Interviewer: The target is a putative pterin-4-alpha-carbinolamine dehydratase from Pseudomonadaceae: MSDAQPSQVQAAAAEESRVSDEELTTLLEQIPDWNIRVRNGVKQLEKVYGFKDFKQALNFVNAVGGMAEKANHHPALLLEWGQVTVTWWSHEIKGLHPRDFQLASRTDELSK

The starting antibody Fv, with heavy (HC) and light (LC) chains each numbered sequentially, is: VH: EVQLVESGGGLVQPGGSLRLSCAASGFTSGTKYFHWVRQAPGKGLEWVASIRLDPPSTYYADSVKGRFTISADTSKNTAYLQMNSLRAEDTAVYYCARYGPKRSQARAFHYWGQGTLVTVSS VL: DIQMTQSPSSLSASVGDRVTITCRASQSVANLLAWYQQKPGKAPKLLIYSADKLQSGVPSRFSGSRSGTDFTLTISSLQPEDFATYYCQQLLLFPYTFGQGTKVEIK

In silico complex, binder last:
């Protein structure tokens, strides 16, 4: 019996799609204000942004949401008065892909 | 030219409070973090807390969560460590540290102060 | 939390010897590992960052390498001023844990 189960094939493909340790260091240099955190075994990129009030924070959330929708790749967004926490990861591979770093960098550009 | 100077150490009884300061000078743009690292007499280094400014995002070692608060005043280029409910095991030299200015030098402590001694004893 | 285990805890060596200190992470930290030198009564000094990058002003006899979760600091020809304690630190995930230290003594 040489055939892998479908779930085992999906898990192997997901592992191959995640950024390698060598890539991770280089990619993090591009987004120095972002940190990695682990939730339920899944690595995620996270950054907190500050704003003078809730309206400006809401506008930022909408801008990031719009960018995410166009990219067909979506972050977690936590909106609070005067701040937004943005978390990027790739759900389908339960980890980090180079696109998450690209979108983190574009998120930084939207905050300027 | 780049300098970190800790202050506020001293002798305090268990259960007491103390506030440490880390004054930074010679830094320009690019680095937003302050870190506190401590070293008990004759022991190794222990990371205590970090703050990223604008807005504050704070991180703590489990051994100090709920008792210590890291903060900063960007107008004074100064970080603080408010230490409450102090215990004997908090006795240490407390160092302030910061990342380097280049992106490739982020995520290592390029700059260190000379430390300030905190002694928690009856 | 990521545990960082250094070995040996201490060593004695002669001037001119090649010295190797190892640090093992309990899980992947990628290349986000730093090495520090600390002399008695002084603050730590950065030697190596990102596992293998030599900090400016640090003599070229110091080098770092990674194999998986095993990291090595090498002093190719030990000098009298290298008597110190050496620490590794991972900087991938908070808490940014240090190894317990390796004391290098000159015979």
């Amino acid at each position: 019996m040489s055939d892998a189960q479908p779930s085992q094939v999906q898990a192997a493909a997901a592992e191959e799609s995640r950024v390698s340790d060598e890539e991770l260091t280089t990619l993090l240099e591009q987004i120095p204000d972002w940190n990695i955190r682990v939730r339920n075994g899944v690595k995620q990129l996270e950054k907190v942004y500050g704003f003078k009030d809730f309206k400006q924070a809401l506008n930022f959330v909408n801008a990031v949401g719009g960018m995410a929708e166009k990219a067909n790749h979506h972050p977690a967004l936590l909106l609070e008065w005067g701040q937004v926490t943005v978390t990027w990861w790739s759900h389908e591979i339960k980890g980090l892909h180079p696109r998450d770093f690209q979108l983190a960098s574009r998120t930084d550009e939207l905050s300027k | 030219e780049v300098q970190l100077v800790e202050s506020g150490g001293g002798l305090v009884q268990p259960g007491g409070s103390l506030r440490l300061s880390c004054a930074a000078s010679g830094f320009t743009s690019g680095t937003k973090y302050f870190h506190w690292v401590r070293q008990a007499p004759g022991k190794g280094l222990e990371w205590v807390a970090s703050i990223r400014l604008d807005p504050p995002s704070t991180y703590y070692a489990d051994s100090v969560k709920g008792r210590f608060t890291i903060s900063a005043d960007t107008s004074k280029n100064t970080a603080y460590l408010q230490m409450n409910s102090l215990r004997a095991e908090d006795t240490a030299v407390y160092y302030c540290a910061r990342y380097g200015p280049k992106r490739s030098q982020a995520r290592a402590f390029h700059y260190w102060g000379q430390g300030t001694l905190v002694t928690v004893s009856s | 939390d990521i545990q960082m285990t250094q070995s040996p805890s201490s060593l004695s060596a002669s001037v001119g010897d090649r010295v190797t200190i190892t640090c093992r992470a309990s899980q992947s930290v990628a290349n986000l590992l730093a090495w520090y030198q600390q002399k008695p009564g002084k603050a730590p000094k950065l030697l190596i960052y990102s596992a293998d990058k030599l900090q400016s002003g640090v003599p070229s006899r110091f080098s770092g390498s990674r194999s998986g979760t095993d990291f090595t600091l090498t002093i190719s020809s030990l000098q009298p001023e290298d008597f110190a304690t050496y620490y590794c630190q991972q900087l991938l995930l908070f808490p940014y844990t240090f190894g317990q230290g390796t004391k290098v003594e000159i015979k």

Designer: All structures and binding effects here come from computation rather than measurement.

Interviewer: Is binding enhanced by HC R103→K with LC L32→A?

Designer: No, it is predicted to be greatly diminished. In the parent, HC R103 in CDR-H3 lies against target E29 and P32 and hydrogen-bonds to the Q30 backbone, while LC L32 in CDR-L1 meets target T25. The variant cannot be placed reliably, so neither mutation can be singled out.

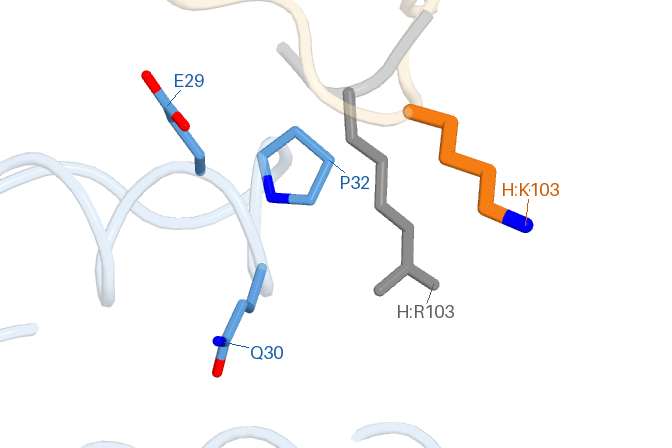
HC R103→K, with the old side chain gray, the new one orange, and target E29, Q30 and P32 blue. The close-ups each come from a single predicted structure, whose polar contacts are dashed; only those that persist from model to model count as bonds in the text.

Interviewer: How would you classify the effect of HC S57→V?

Designer: Predicted binding increases, and this becomes the parent. The CDR-H2 serine only grazes target V48, whereas valine packs against it, plausibly a better nonpolar match for that strand. HC R107 also gains a hydrogen bond to target N35.

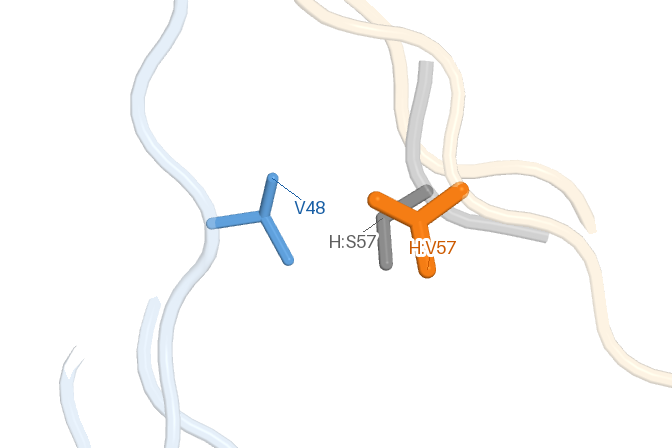
HC S57→V beside target V48.

Interviewer: Does HC Y33→N with HC P55→V strengthen or weaken binding?

Designer: The pair is predicted to weaken it. In CDR-H1, the shorter asparagine loses tyrosine's hydrogen bond to target N35, and HC R107 loses its bond there too. In CDR-H2, valine keeps proline's contacts with target V48 and Y49 but not G50. Either mutation could be responsible.

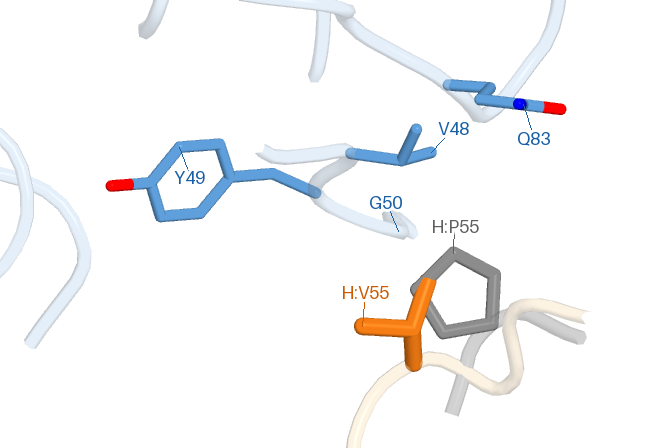
HC P55→V with target V48, Y49, G50 and Q83.

Interviewer: Would swapping the parent for the HC R52→N variant improve our hit?

Designer: No, it is modelled as a lateral change, so the parent stays. This CDR-H2 arginine hydrogen-bonds to the target V48 backbone, while asparagine merely brushes target D33. That bond appears dispensable.

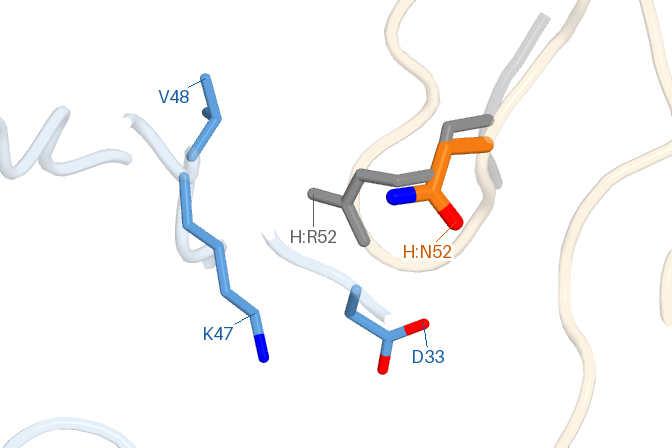
HC R52→N with target D33, K47 and V48.

Interviewer: Does LC F94→L hurt or help?

Designer: It hurts predicted binding. The CDR-L3 phenylalanine has a faint contact with target N35, leucine has no lasting contact, and the HC R107 bond to N35 disappears. The ring may support neighbouring loops, since its own contact explains little.

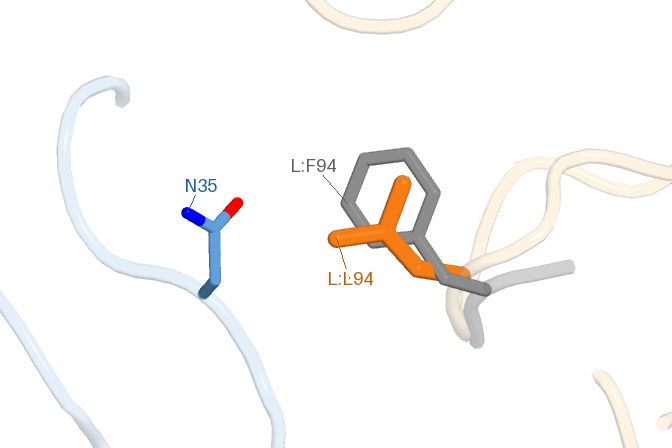
LC F94→L beside target N35.

Interviewer: Is binding enhanced by HC P55→S?

Designer: No, it is predicted to be essentially unaltered, and proline stays. Packing along target V48, Y49 and G50 shrinks to a light touch on V48, but HC Y33 and R52 gain contacts with target D33, perhaps compensating. The HC R107 bond to target N35 goes here too, so losing it is not always costly.

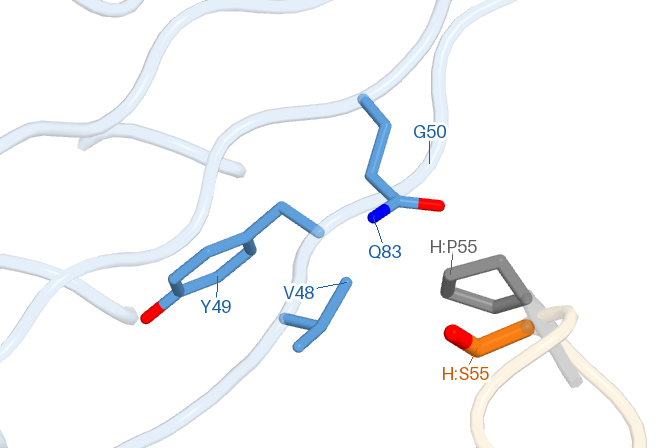
HC P55→S with target V48, Y49, G50 and Q83.

Interviewer: Classify the combined effect of HC P55→D, Y59→Q and R103→H with LC A30→Y.

Designer: Computed binding decreases sharply, with no dependable pose. The mutations disturb several parent contacts: HC P55 on the target's V48 strand, HC Y59 in CDR-H2 bonding to target N35, HC R103 on target E29 and P32, and LC A30 in CDR-L1 on target D21 and L24. Tyrosine might crowd that helix, but this trial cannot separate the causes.

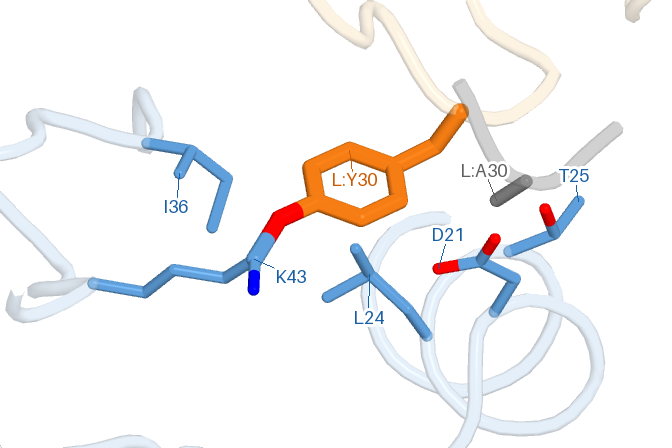
LC A30→Y with target D21, L24, T25, I36 and K43.

Interviewer: Does HC Q105→W with LC N31→Y strengthen or weaken binding?

Designer: It is predicted to strengthen it, and both mutations carry forward. In CDR-H3, glutamine has no stable contact, whereas tryptophan covers target E29 and P32 as HC R103 lets go of E29 and Q30. In CDR-L1, tyrosine keeps the packing and backbone hydrogen bond at target T25 and extends over D21 and E22. LC S50 gains a bond to target E29, while LC S28 loses one to D21. Broad rings seem to suit this helical face.

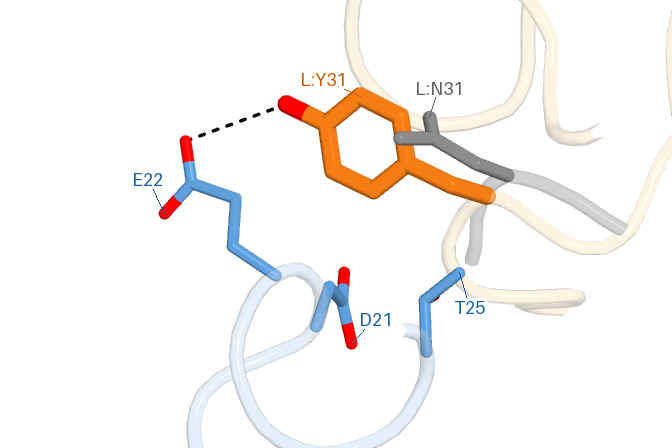
LC N31→Y with target D21, E22 and T25.

Interviewer: Would adopting LC S28→W with LC S50→Y improve our hit?

Designer: No, the prediction is a major setback. In the parent, LC S28 in CDR-L1 skims target D21, and LC S50 in CDR-L2 hydrogen-bonds to target E29. One or both sites may lack room for a ring, though without a trustworthy pose that remains a guess.

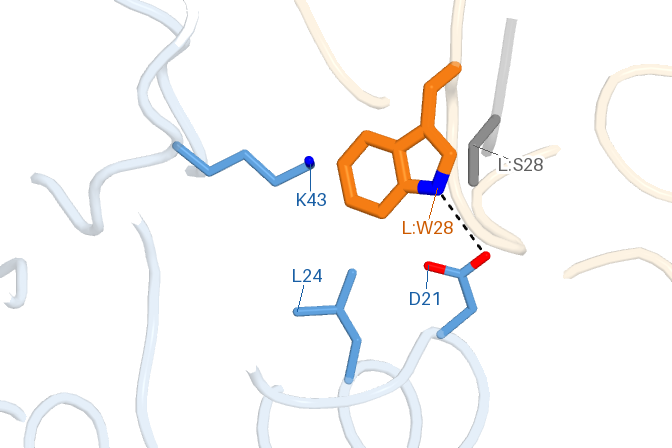
LC S28→W with target D21, L24 and K43.

Interviewer: Say whether LC Y31→N hurts or helps.

Designer: It hurts modelled binding, so tyrosine stays. Asparagine holds on to target T25 and hydrogen-bonds to E22, and LC S28 regains its bond to target D21, but the ring's packing over D21 and E22 is gone. This isolates the tyrosine's contribution and suggests its coverage is worth more than those exposed hydrogen bonds, for which water competes.

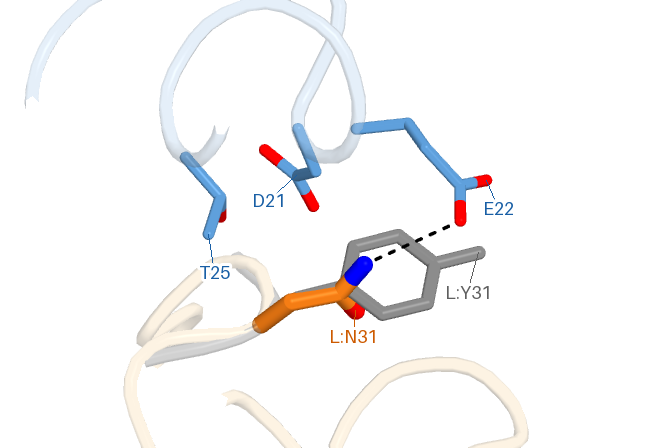
LC Y31→N with target D21, E22 and T25.

Interviewer: Is binding enhanced by HC T31→D, R52→F, R103→P and A106→G together?

Designer: Yes, predicted binding is enhanced, making this the parent. HC F52 rests on target D33 as arginine does, without the bond to the V48 backbone. HC P103 replaces a now disengaged arginine and takes over target E29 and P32 from HC W105, while LC S50 loses its bond to E29. HC positions 31 in CDR-H1 and 106 in CDR-H3 make no lasting contact before or after. Proline and glycine may reshape CDR-H3, but the credit belongs to the group.

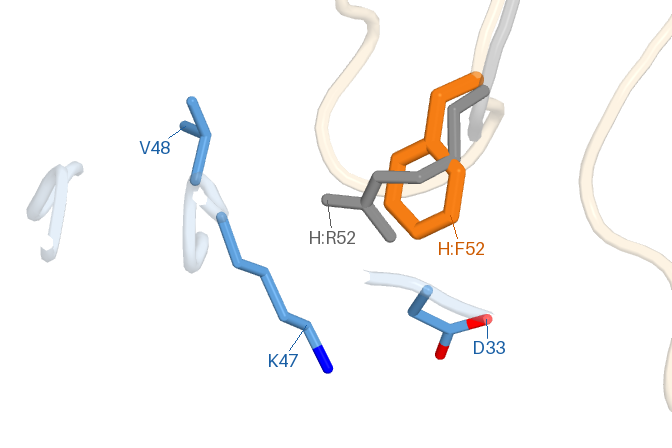
HC R52→F with target D33, K47 and V48.

Interviewer: Does LC A30→R strengthen or weaken binding?

Designer: It is predicted to weaken it greatly. Alanine simply sits against target D21. Arginine adds a salt bridge there, contact with target L24 and a bond to the V19 backbone. However, it approaches the positive target K43, and LC Y31 loses its backbone bond to target T25. Repulsion and crowding plausibly outweigh the gains.

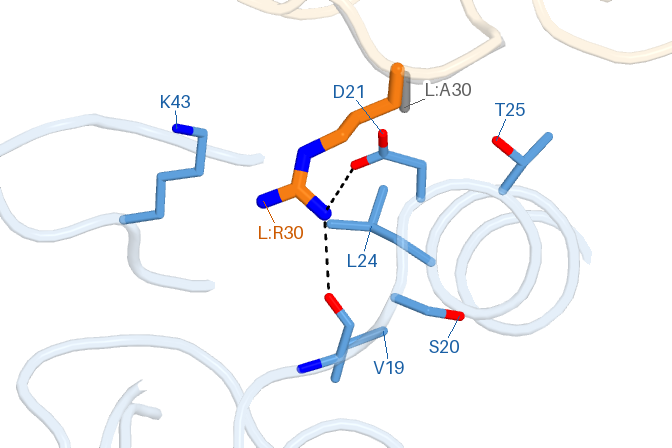
LC A30→R with target V19, S20, D21, L24, T25 and K43.

Interviewer: Would a variant with HC F52→H and T58→P plus LC L32→A and D52→T improve our hit?

Designer: No, it is computed to be a lateral change, and the parent stays. Histidine only brushes target D33, where phenylalanine packs, and alanine gives up leucine's marginal contacts with target L24 and L28. HC position 58 in CDR-H2 and LC position 52 in CDR-L2 have no persistent contact either way. LC Y31 again loses its backbone bond to target T25, so that loss alone probably does not explain the previous trial.

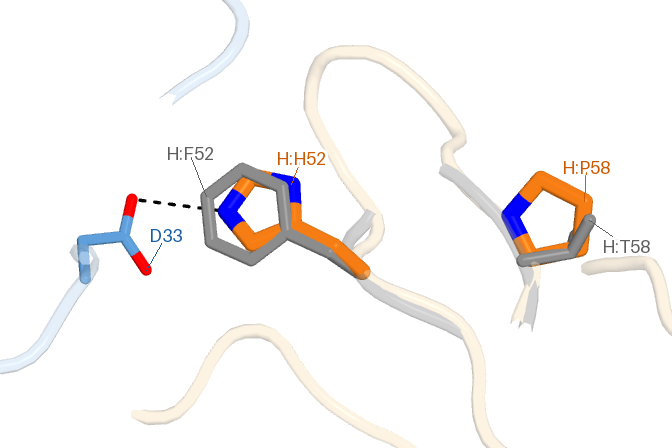
HC F52→H and T58→P with target D33.

Interviewer: Does HC R107→F with LC L93→W hurt or help?

Designer: It hurts predicted binding severely, leaving no credible pose. In CDR-H3, the parent's HC R107 leans on target L28 and hydrogen-bonds to N35 and the backbones of P32 and W34, bonds a phenylalanine side chain cannot make. In CDR-L3, LC L93 nestles against target I36 and V38, where tryptophan may be too large. The blame could lie with either or both.

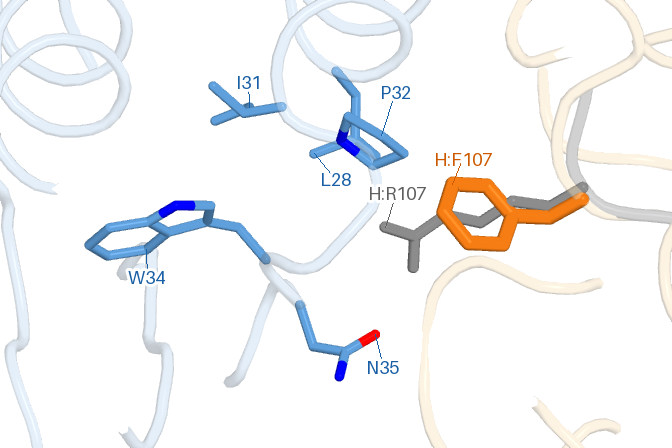
HC R107→F, laid onto the parent's pose, with target L28, I31, P32, W34 and N35.

Interviewer: Which design comes out best overall?

Designer: The one carrying HC T31→D, R52→F, S57→V, R103→P, Q105→W and A106→G with LC N31→Y, which is predicted to bind far better than the start: VH: EVQLVESGGGLVQPGGSLRLSCAASGFTSGDKYFHWVRQAPGKGLEWVASIFLDPPVTYYADSVKGRFTISADTSKNTAYLQMNSLRAEDTAVYYCARYGPKPSWGRAFHYWGQGTLVTVSS VL: DIQMTQSPSSLSASVGDRVTITCRASQSVAYLLAWYQQKPGKAPKLLIYSADKLQSGVPSRFSGSRSGTDFTLTISSLQPEDFATYYCQQLLLFPYTFGQGTKVEIK

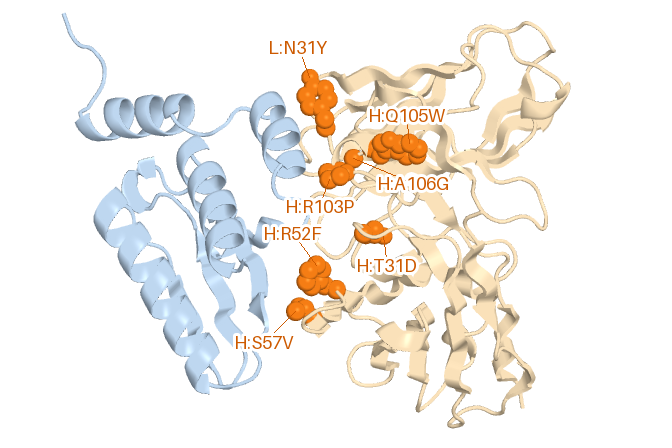
The final complex, with the target pale blue, the binder pale orange and side chains that differ from the start as orange spheres.

Interviewer: What does this target want from a binder?

Designer: The predictions most clearly favor added packing: valine at HC 57 against target V48, and tyrosine at LC 31 across target D21, E22 and T25. As part of a group, they also favor HC F52 on target D33 and HC P103 on target E29 and P32.

The favored design keeps a polar core, with HC R107 bonding to the target backbone and joining HC Y33 and Y59 at target N35. HC K32 and the framework's LC R66 supply positive charges for target D33 and D21, respectively, and LC L93 offers an aliphatic surface to target I36 and V38.

The predictions also favor keeping LC F94 aromatic and LC A30 small, while HC 52 and 55 tolerate some variation. They argue against arginine at LC 30, near target K43. Less certainly, since these mutations come in pairs, they argue against replacing HC R107 or putting large rings at LC 28, 50 and 93.